Minibinder edits against a Burkholderiales universal stress protein

The starting design was a 71-residue minibinder that lay against a universal stress protein from Burkholderiales, touching it with a helix, a strand and nearby loops. All structures and outcomes here were computed, with each edit's effect inferred from how a predicted complex was rated rather than from any measurement.

Target sequence: MLNVLVPVDGSDASTRALKTAVDILTGKPEATLHVLAVPTPIVSGNVKRFFSEDVLQAYYQDEGSNALLPARSVLAGSPLKIKESIIAGNAAQTIKEYVEKNQIDHIVMGTRGLSALPGLVLGSVTTKVLSLVNVPVTLIK

Starting design: MKLTRSERIKLFASERLKEIREEIRELAERYDEDVPLAVEDEELDDGDLLIISYLDENGNELEKRVYVVPN

Predicted structure:
């Protein structure tokens, strides 16, 4: 069974990565496509003094749903087995943990980051993922 | 119903979540990083300050917003 992960954040770059993953997996009905949104938590040592747990959970669910929204139009009508997940956390670390827990074989993700020129600089999340995971990663411009 | 100081600050902070979300998103795109927050309060004679610092992953300040929380 082939497990492919596409992290998404609602950006055009993540949507292009998802389209490529769908194209690559066309004709492979035994594959599972994992679509993961990782909303950034509000992190401070004292965060619970300022935000209730219910408020934080609603916030993370809304952020994750917004990140997944463009993905759903890409996935419409696809015969692929799809698993969508929203997990709040540090993006690169959460991706690493997802890869290990779900036995991901391959990651497809965008390359965007701080750059004067397109395609010349990897984003900080992408760079960290490459350093943390031991599975193939396909980078989409 | 009477709110404690802590409850007033908590309610006020929750009311700012949409604004905070938008600032995190803008900074995260600009700097291509996660943007953790440091949140503090400071007591005044006639209210409180809510202080929100937007940080890079090394803890350096990217932006700061200071709000007056009325009594």
């Amino acid at each position: 069974m082939l497990n492919v992960l596409v992290p998404v954040d609602g950006s055009d770059a993540s949507t292009r990565a998802l389209k490529t993953a769908v194209d690559i997996l066309t004709g492979k009905p035994e594959a599972t496509l994992h679509v993961l949104a990782v909303p950034t938590p509000i992190v401070s040592g004292n965060v619970k003094r300022f935000f209730s747990e219910d408020v934080l959970q609603a916030y993370y669910q809304d952020e994750g749903s917004n990140a997944l929204l463009p993905a759903r139009s890409v996935l419409a009508g696809s015969p692929l087995k799809i698993k969508e997940s929203i997990i709040a956390g540090n993006a690169a670390q959460t991706i690493k943990e997802y890869v290990e827990k779900n036995q991901i074989d391959h990651i497809v993700m965008g390359t965007r980051g701080l750059s004067a020129l397109p395609g010349l600089v990897l984003g900080s999340v992408t760079t960290k993922v490459l350093s943390l995971v031991n599975v193939p990663v396909t980078l989409i411009k | 119903m009477k709110l404690t100081r802590s409850e007033r600050i908590k309610l006020f902070a929750s009311e700012r979540l949409k604004e905070i979300r938008e600032e995190i998103r803008e900074l995260a795109e600009r700097y291509d990083e996660d943007v953790p927050l440091a949140v503090e309060d400071e007591e005044l004679d006639d209210g409180d300050l809510l202080i929100i610092s937007y940080l890079d992953e090394n803890g350096n300040e990217l932006e700061k917003r200071v709000y007056v929380v009325p009594n």

The binder's helix laid Ile9, Lys10, Ala13 and Leu17 against a patch formed by the target's Phe50, Phe51 and Tyr59, and Arg21 made a salt bridge with target Glu63. On the binder's first strand, Leu37 paired backbone to backbone with target Val43. In its loops, Asp32, Asp34 and Glu57 met the target's Ser124, Asn90 and Lys128, respectively. Each round edited the best design so far and was compared with it. Below, residues belong to the binder unless marked as the target's.

Round 1 combined p.Ala38Arg and p.Asp41Leu, and predicted binding stayed about the same. On the first strand, residue 38 only grazed target Val43 either way. Leu41 kept the aspartate's contact with target Phe50 and added target Arg49, with no net benefit. The starting design was retained.

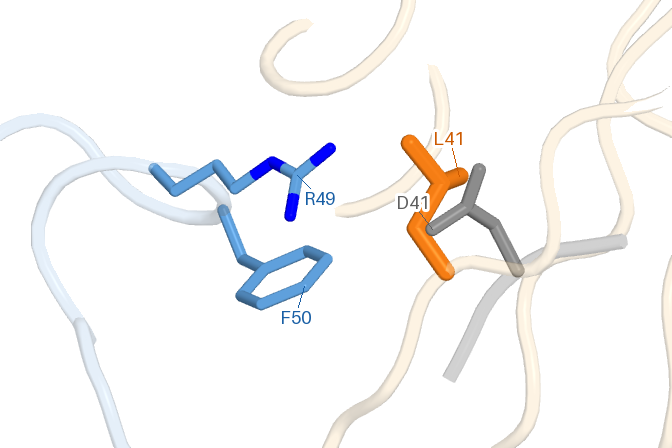
The p.Asp41Leu edit beside target Arg49 and Phe50, with the old side chain gray, the new one orange and target residues blue. Only one of the repeated predictions is pictured each time, with dashes for its possible hydrogen bonds; only those that persist from model to model count as bonds in the text.

In round 2, the helix edits p.Leu17Glu and p.Arg30Ala were predicted to weaken binding, and the variant could not be placed reliably on the target. Arg30 had made no lasting contact, whereas Leu17 had rested on target Phe51 and Tyr59. A charge among those rings is the likelier cause, though it was not tested alone.

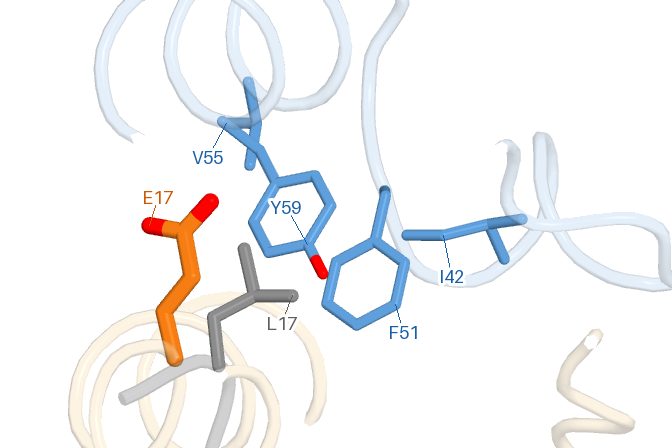
The p.Leu17Glu edit with target Ile42, Phe51, Val55 and Tyr59.

Round 3 brought p.Ala28Lys and p.Val35Gly, which were predicted to strengthen binding greatly and were carried forward. Lys28 reached from the helix to hydrogen-bond with target Thr40, which alanine could not do, while loop residue 35 still only brushed that threonine. The binder shifted, and Asp34 settled against target Ala91 and Val125. Glycine's flexibility may have allowed this, but neither edit can take sole credit.

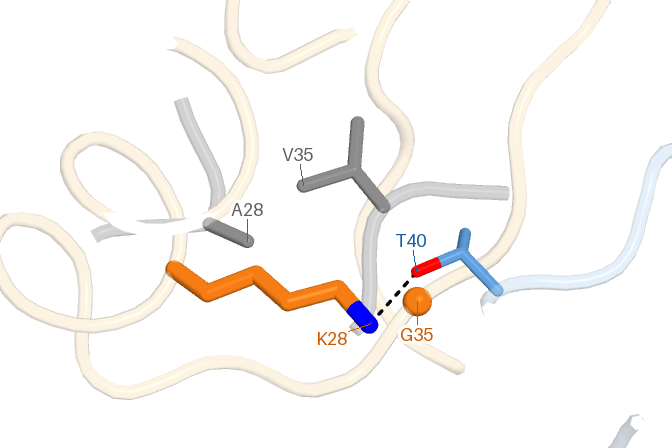
The p.Ala28Lys and p.Val35Gly edits near target Thr40.

With p.Lys10Pro and p.Ala13Arg in round 4, predicted binding weakened sharply and no reliable pose emerged. Lys10 had lain across target Phe50 and Phe51, with Ala13 just reaching the latter. Proline could have disrupted the helix, and arginine could have crowded the rings.

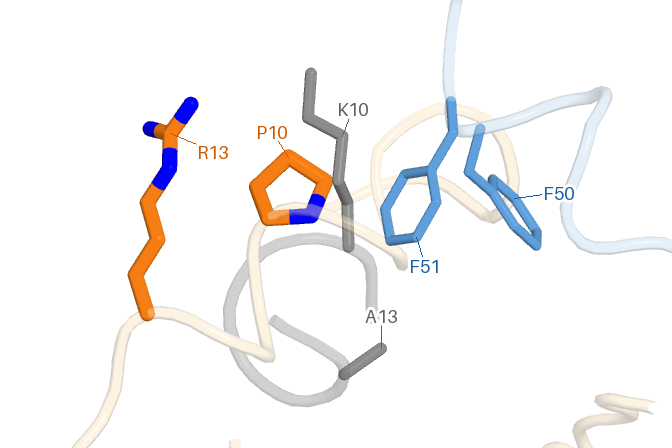
The p.Lys10Pro and p.Ala13Arg edits, laid onto the earlier pose, with target Phe50 and Phe51.

Round 5 made only p.Asp41Ala, which was predicted to strengthen binding and was kept. The side-chain hydrogen bond to target Asn46 disappeared, but the backbone bond survived and Ala41 rested on target Phe50. A small nonpolar group probably suited the ring better than a carboxylate; the larger leucine had brought no gain in its paired test.

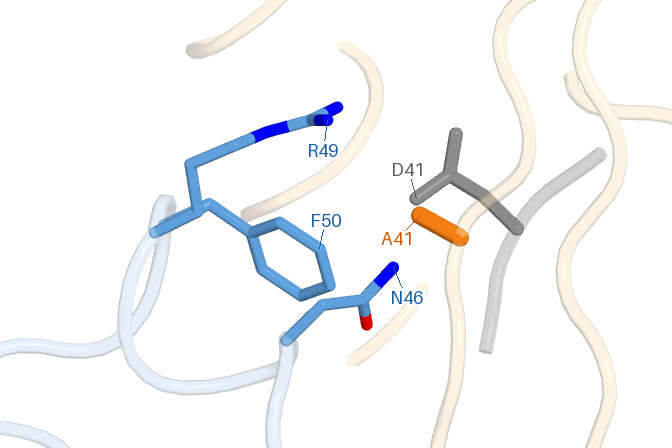
The p.Asp41Ala edit with target Asn46, Arg49 and Phe50.

In round 6, p.Asp34Gln and p.Ala41Gly were predicted to weaken binding greatly. Asp34 had hydrogen-bonded with target Asn90 and Ala91, whereas the longer glutamine kept only a contact with target Val125. Gly41 lost both of alanine's contacts. Either loss could have mattered.

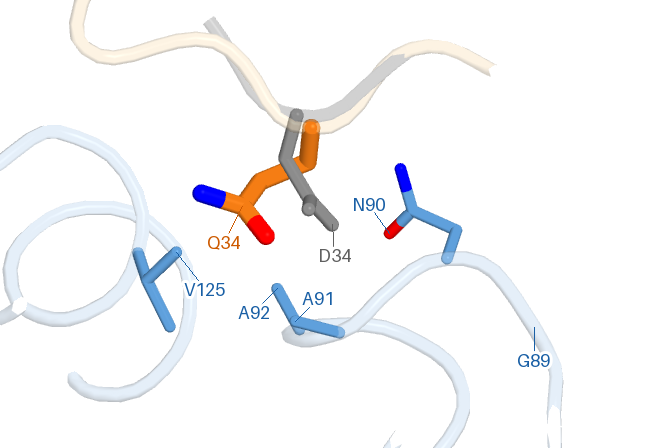
The p.Asp34Gln edit with target Gly89, Asn90, Ala91, Ala92 and Val125.

Round 7 paired p.Ser14Thr with p.Pro36Ser, strengthening predicted binding, and both were adopted. Thr14 in the helix added only a faint touch on target Val55, and Ser36 lay against target Pro41 and Val43 as proline had. Nearby, Asp34 gained a hydrogen bond to the backbone of target Ala92. Removing proline may have relaxed the start of the strand, but the edits were not separated.

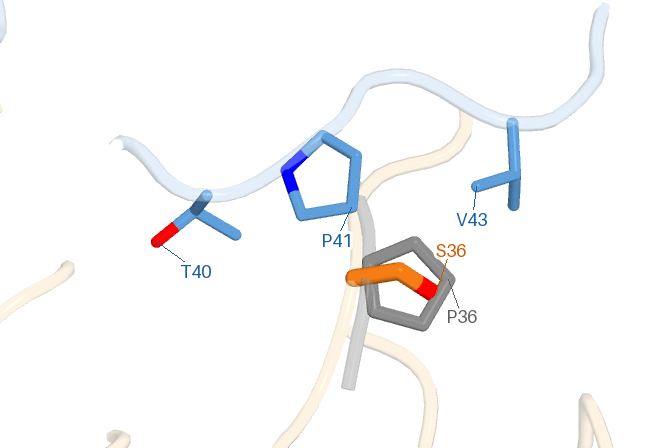
The p.Pro36Ser edit with target Thr40, Pro41 and Val43.

Round 8 introduced p.Arg21Tyr and p.Asp32Tyr, and predicted binding became much weaker. Both tyrosines found packing and hydrogen bonds, but the salt bridges from Arg21 to target Glu63 and from Asp32 to target Arg112 were gone. So were Asp32's hydrogen bonds with target Ser124. The new contacts apparently could not replace these polar pairings.

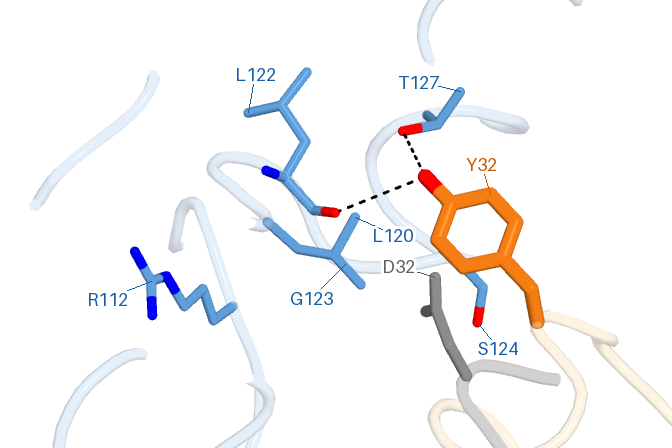
The p.Asp32Tyr edit with target Arg112, Leu120, Leu122, Gly123, Ser124 and Thr127.

The round 9 edits, p.Leu17Ala and p.Glu57Arg, were predicted to weaken binding. Alanine no longer reached target Phe51 and Tyr59, and Arg57 put a positive charge beside target Lys128, where glutamate had formed a salt bridge. Both changes plausibly contributed.

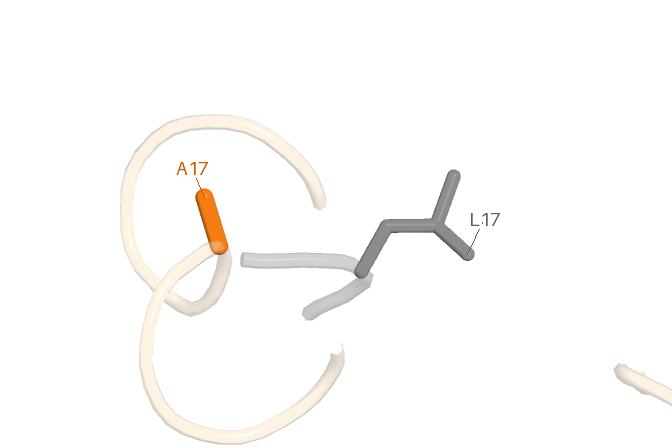
The p.Leu17Ala edit, with the old binder laid onto the new pose and no target residue near enough to draw.

In round 10, p.Ile9Val and p.Lys10Tyr weakened predicted binding. Residue 9 still met target Phe50, and residue 10 still met target Phe50 and Phe51, so the contacts did not explain the decline.

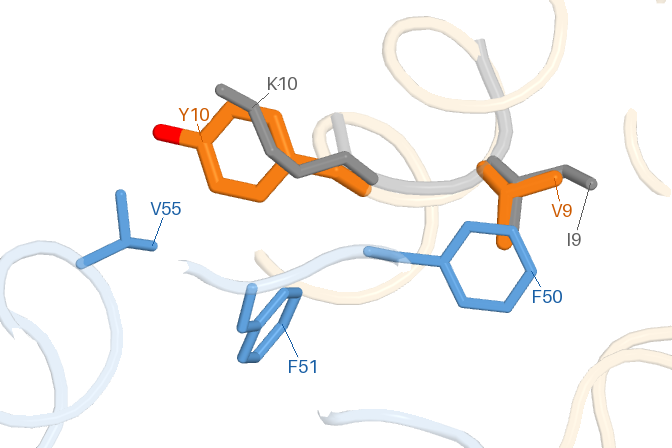
The p.Ile9Val and p.Lys10Tyr edits with target Phe50, Phe51 and Val55.

Round 11 tried p.Ser6Met with p.Ala41Ser, and binding was predicted to weaken. Ser6 in the helix had rested on target Phe50, while methionine only skimmed target Arg49. Ser41 stayed against target Phe50 but lost the backbone hydrogen bond to target Asn46. A hydroxyl may suit that ring less well than a methyl, though the two edits shared the result.

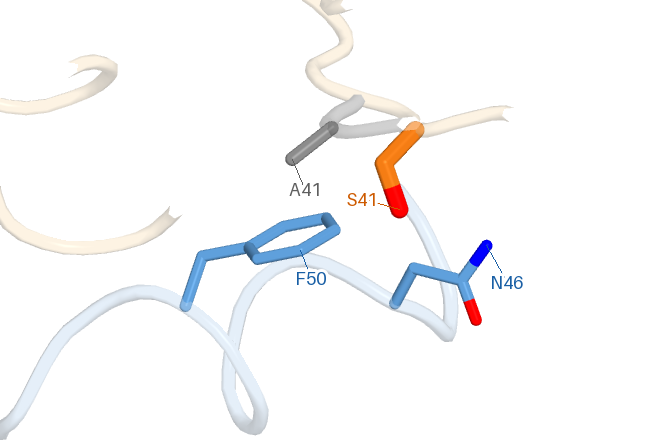
The p.Ala41Ser edit with target Asn46 and Phe50.

On its own in round 12, p.Val39Thr was predicted to weaken binding. Threonine preserved the strand's backbone bonds to target Ser44, Asn46 and Val47, but lost valine's packing on target Ile42. The two side chains are nearly the same shape, which suggests that this site needed a fully nonpolar one.

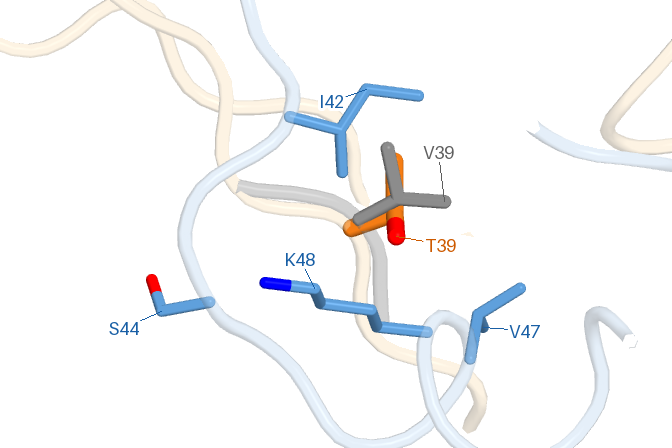
The p.Val39Thr edit with target Ile42, Ser44, Val47 and Lys48.

Round 13 made the single edit p.Glu43Leu, with a large predicted weakening of binding. Leucine pressed on target Phe50, which glutamate had hardly reached, but the binder shifted and Ser6 and Lys10 lost contacts with target Phe50 and Phe51, respectively. The added grip may have displaced the helix, and removing a negative charge near target Arg49 may also have cost something.

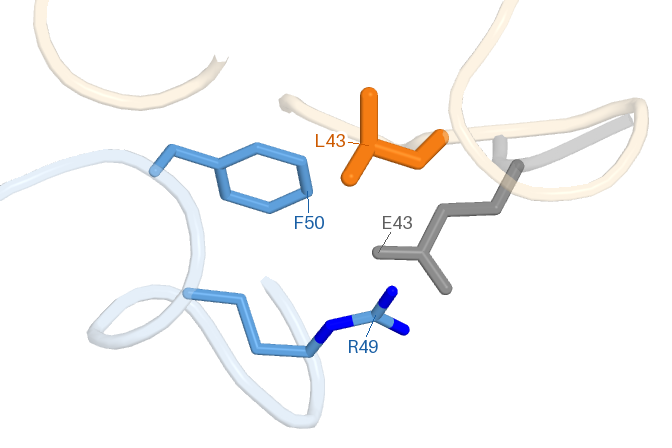
The p.Glu43Leu edit with target Arg49 and Phe50, the old binder laid onto the new pose.

In round 14, p.Leu37Met and p.Leu55Phe were predicted to weaken binding substantially. Met37 kept leucine's packing and backbone pairing, and residue 55 on the second strand remained at the edge of the interface. Val39 lost a backbone bond to target Val47, hinting at a disturbed strand, but the edited residues' own contacts explained little.

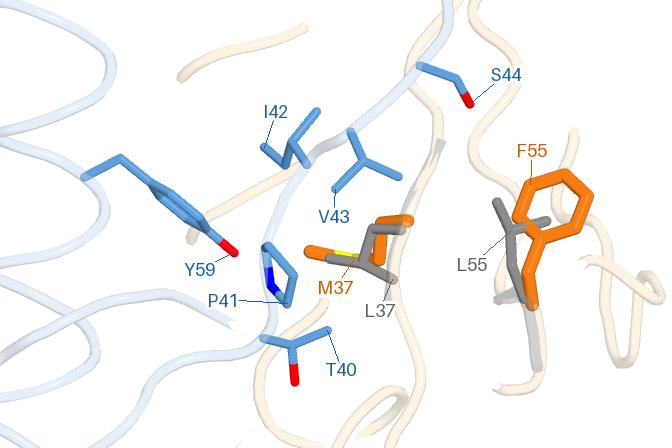
The p.Leu37Met and p.Leu55Phe edits with target Thr40, Pro41, Ile42, Val43, Ser44 and Tyr59.

Round 15 combined p.Glu23Met and p.Ile52Leu, which were predicted to strengthen binding and entered the best design so far. Neither position, in the helix and second strand respectively, had a lasting target contact before or after. The binder shifted, however, and Lys10 and Thr14 gained hydrogen bonds to the backbone of target Lys48 and Phe50, while Lys28 lost its bond to target Thr40. The effect was presumably indirect, perhaps through the binder's internal packing.

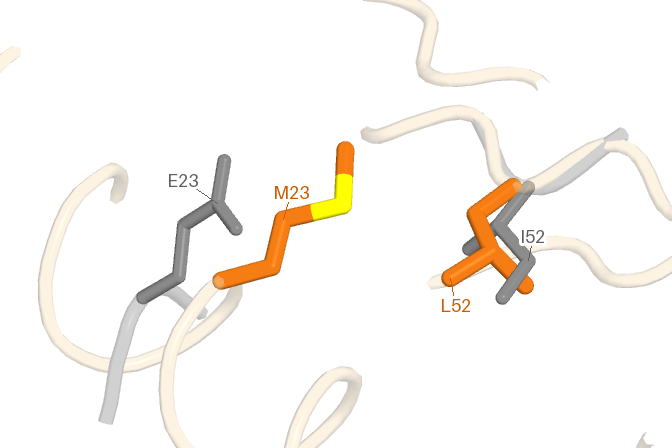
The p.Glu23Met and p.Ile52Leu edits, with the old binder laid onto the new pose and no target residue near enough to draw.

With p.Leu17Pro and p.Glu57Gln in round 16, predicted binding weakened greatly. Proline gave up target Phe51 and Tyr59 and probably distorted the helix, since Lys10 and Ala13 also left target Phe50. Gln57 kept a hydrogen bond to target Lys128 but could not form the salt bridge.

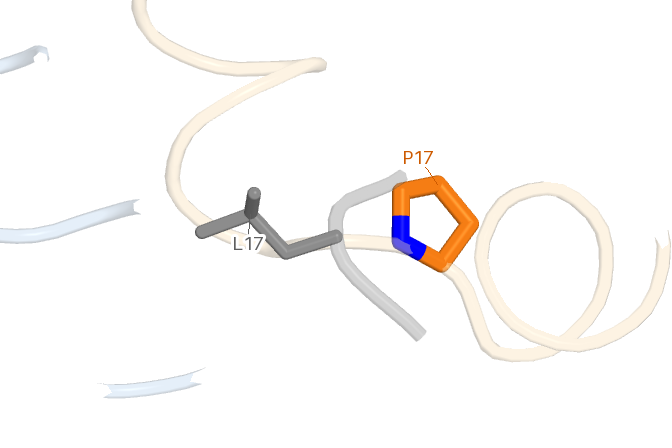
The p.Leu17Pro edit, with the old binder laid onto the new pose and no target residue near enough to draw.

Round 17 paired p.Leu17Ala with p.Ala38Ser, and the prediction was for much weaker binding. Residue 38 still only brushed target Val43, while Ala17 lost target Phe51 and Tyr59, and Ile20 came off target Ile42. The missing leucine is the likelier cause, since every variant that replaced it fared worse.

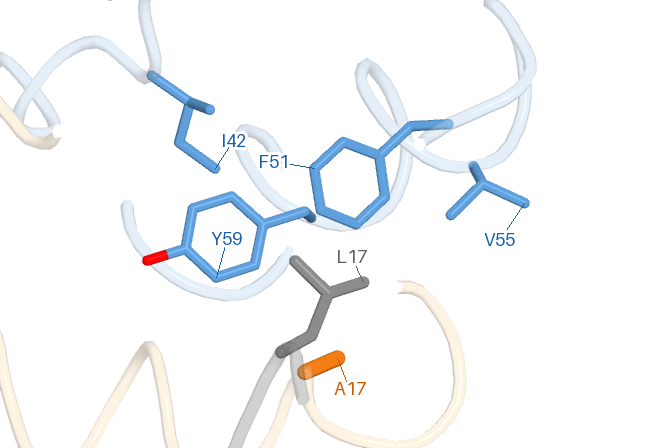
The p.Leu17Ala edit with target Ile42, Phe51, Val55 and Tyr59.

In round 18, p.Asp32Leu and p.Ser36Trp were predicted to weaken binding severely. Trp36 touched the same target residues as serine, Pro41 and Val43. Leu32 met target Leu117 and kept its backbone bond to target Ser124, but lost the carboxylate's bonds to that serine. As with tyrosine here, losing these polar contacts was a plausible cause.

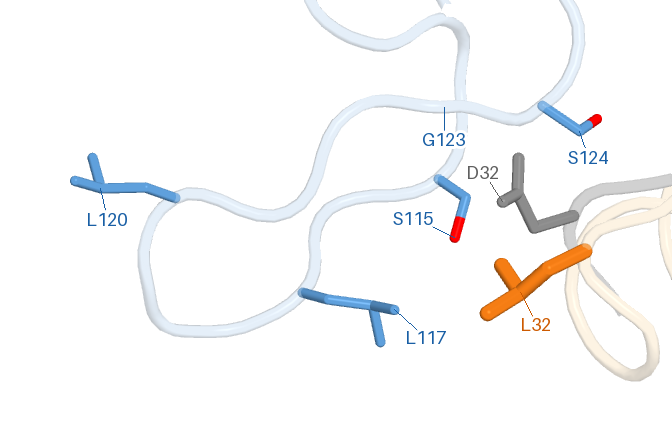
The p.Asp32Leu edit with target Ser115, Leu117, Leu120, Gly123 and Ser124.

The best design overall came from round 15 and carried p.Ser14Thr, p.Glu23Met, p.Ala28Lys, p.Val35Gly, p.Pro36Ser, p.Asp41Ala and p.Ile52Leu. It was predicted to bind much more strongly than the starting design, with a confidently modelled interface.

Final design: MKLTRSERIKLFATERLKEIREMIRELKERYDEDGSLAVEAEELDDGDLLILSYLDENGNELEKRVYVVPN

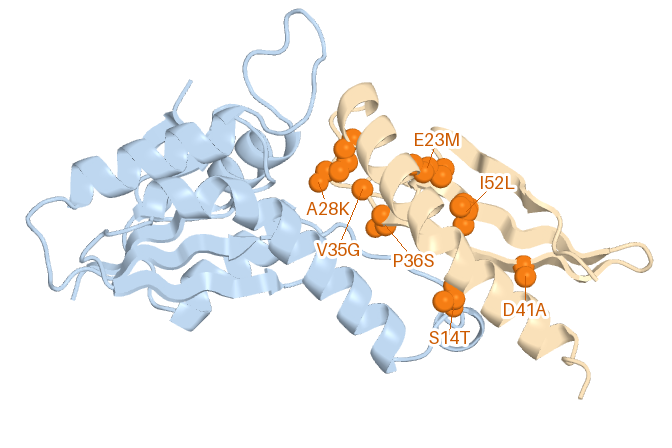
The final complex, with the target pale blue, the binder pale orange and side chains that differ from the start shown as orange spheres.

Against this target, the predictions favored an unbroken helix covering the target's Phe50, Phe51 and Tyr59 with Ile9, Lys10, Ala13 and a large nonpolar side chain at 17. Beside it, they favored a strand paired with the target's backbone around Pro41 to Ser44, with valine at 39, alanine at 41 and glutamate at 43, which ended in a salt bridge with target Arg49. Glycine at 35 and serine at 36 accompanied gains, although neither was tested alone.

The polar anchors were Asp32 at target Ser124, Asp34 at target Asn90 to Ala92, Arg21 at target Glu63 and Glu57 at target Lys128. The clearest things to avoid were a hydroxyl at 39 and leucine at 43. Paired edits also argued against proline in the helix, a small or charged residue at 17, replacing either loop aspartate, and removing or reversing the charge in the salt bridges.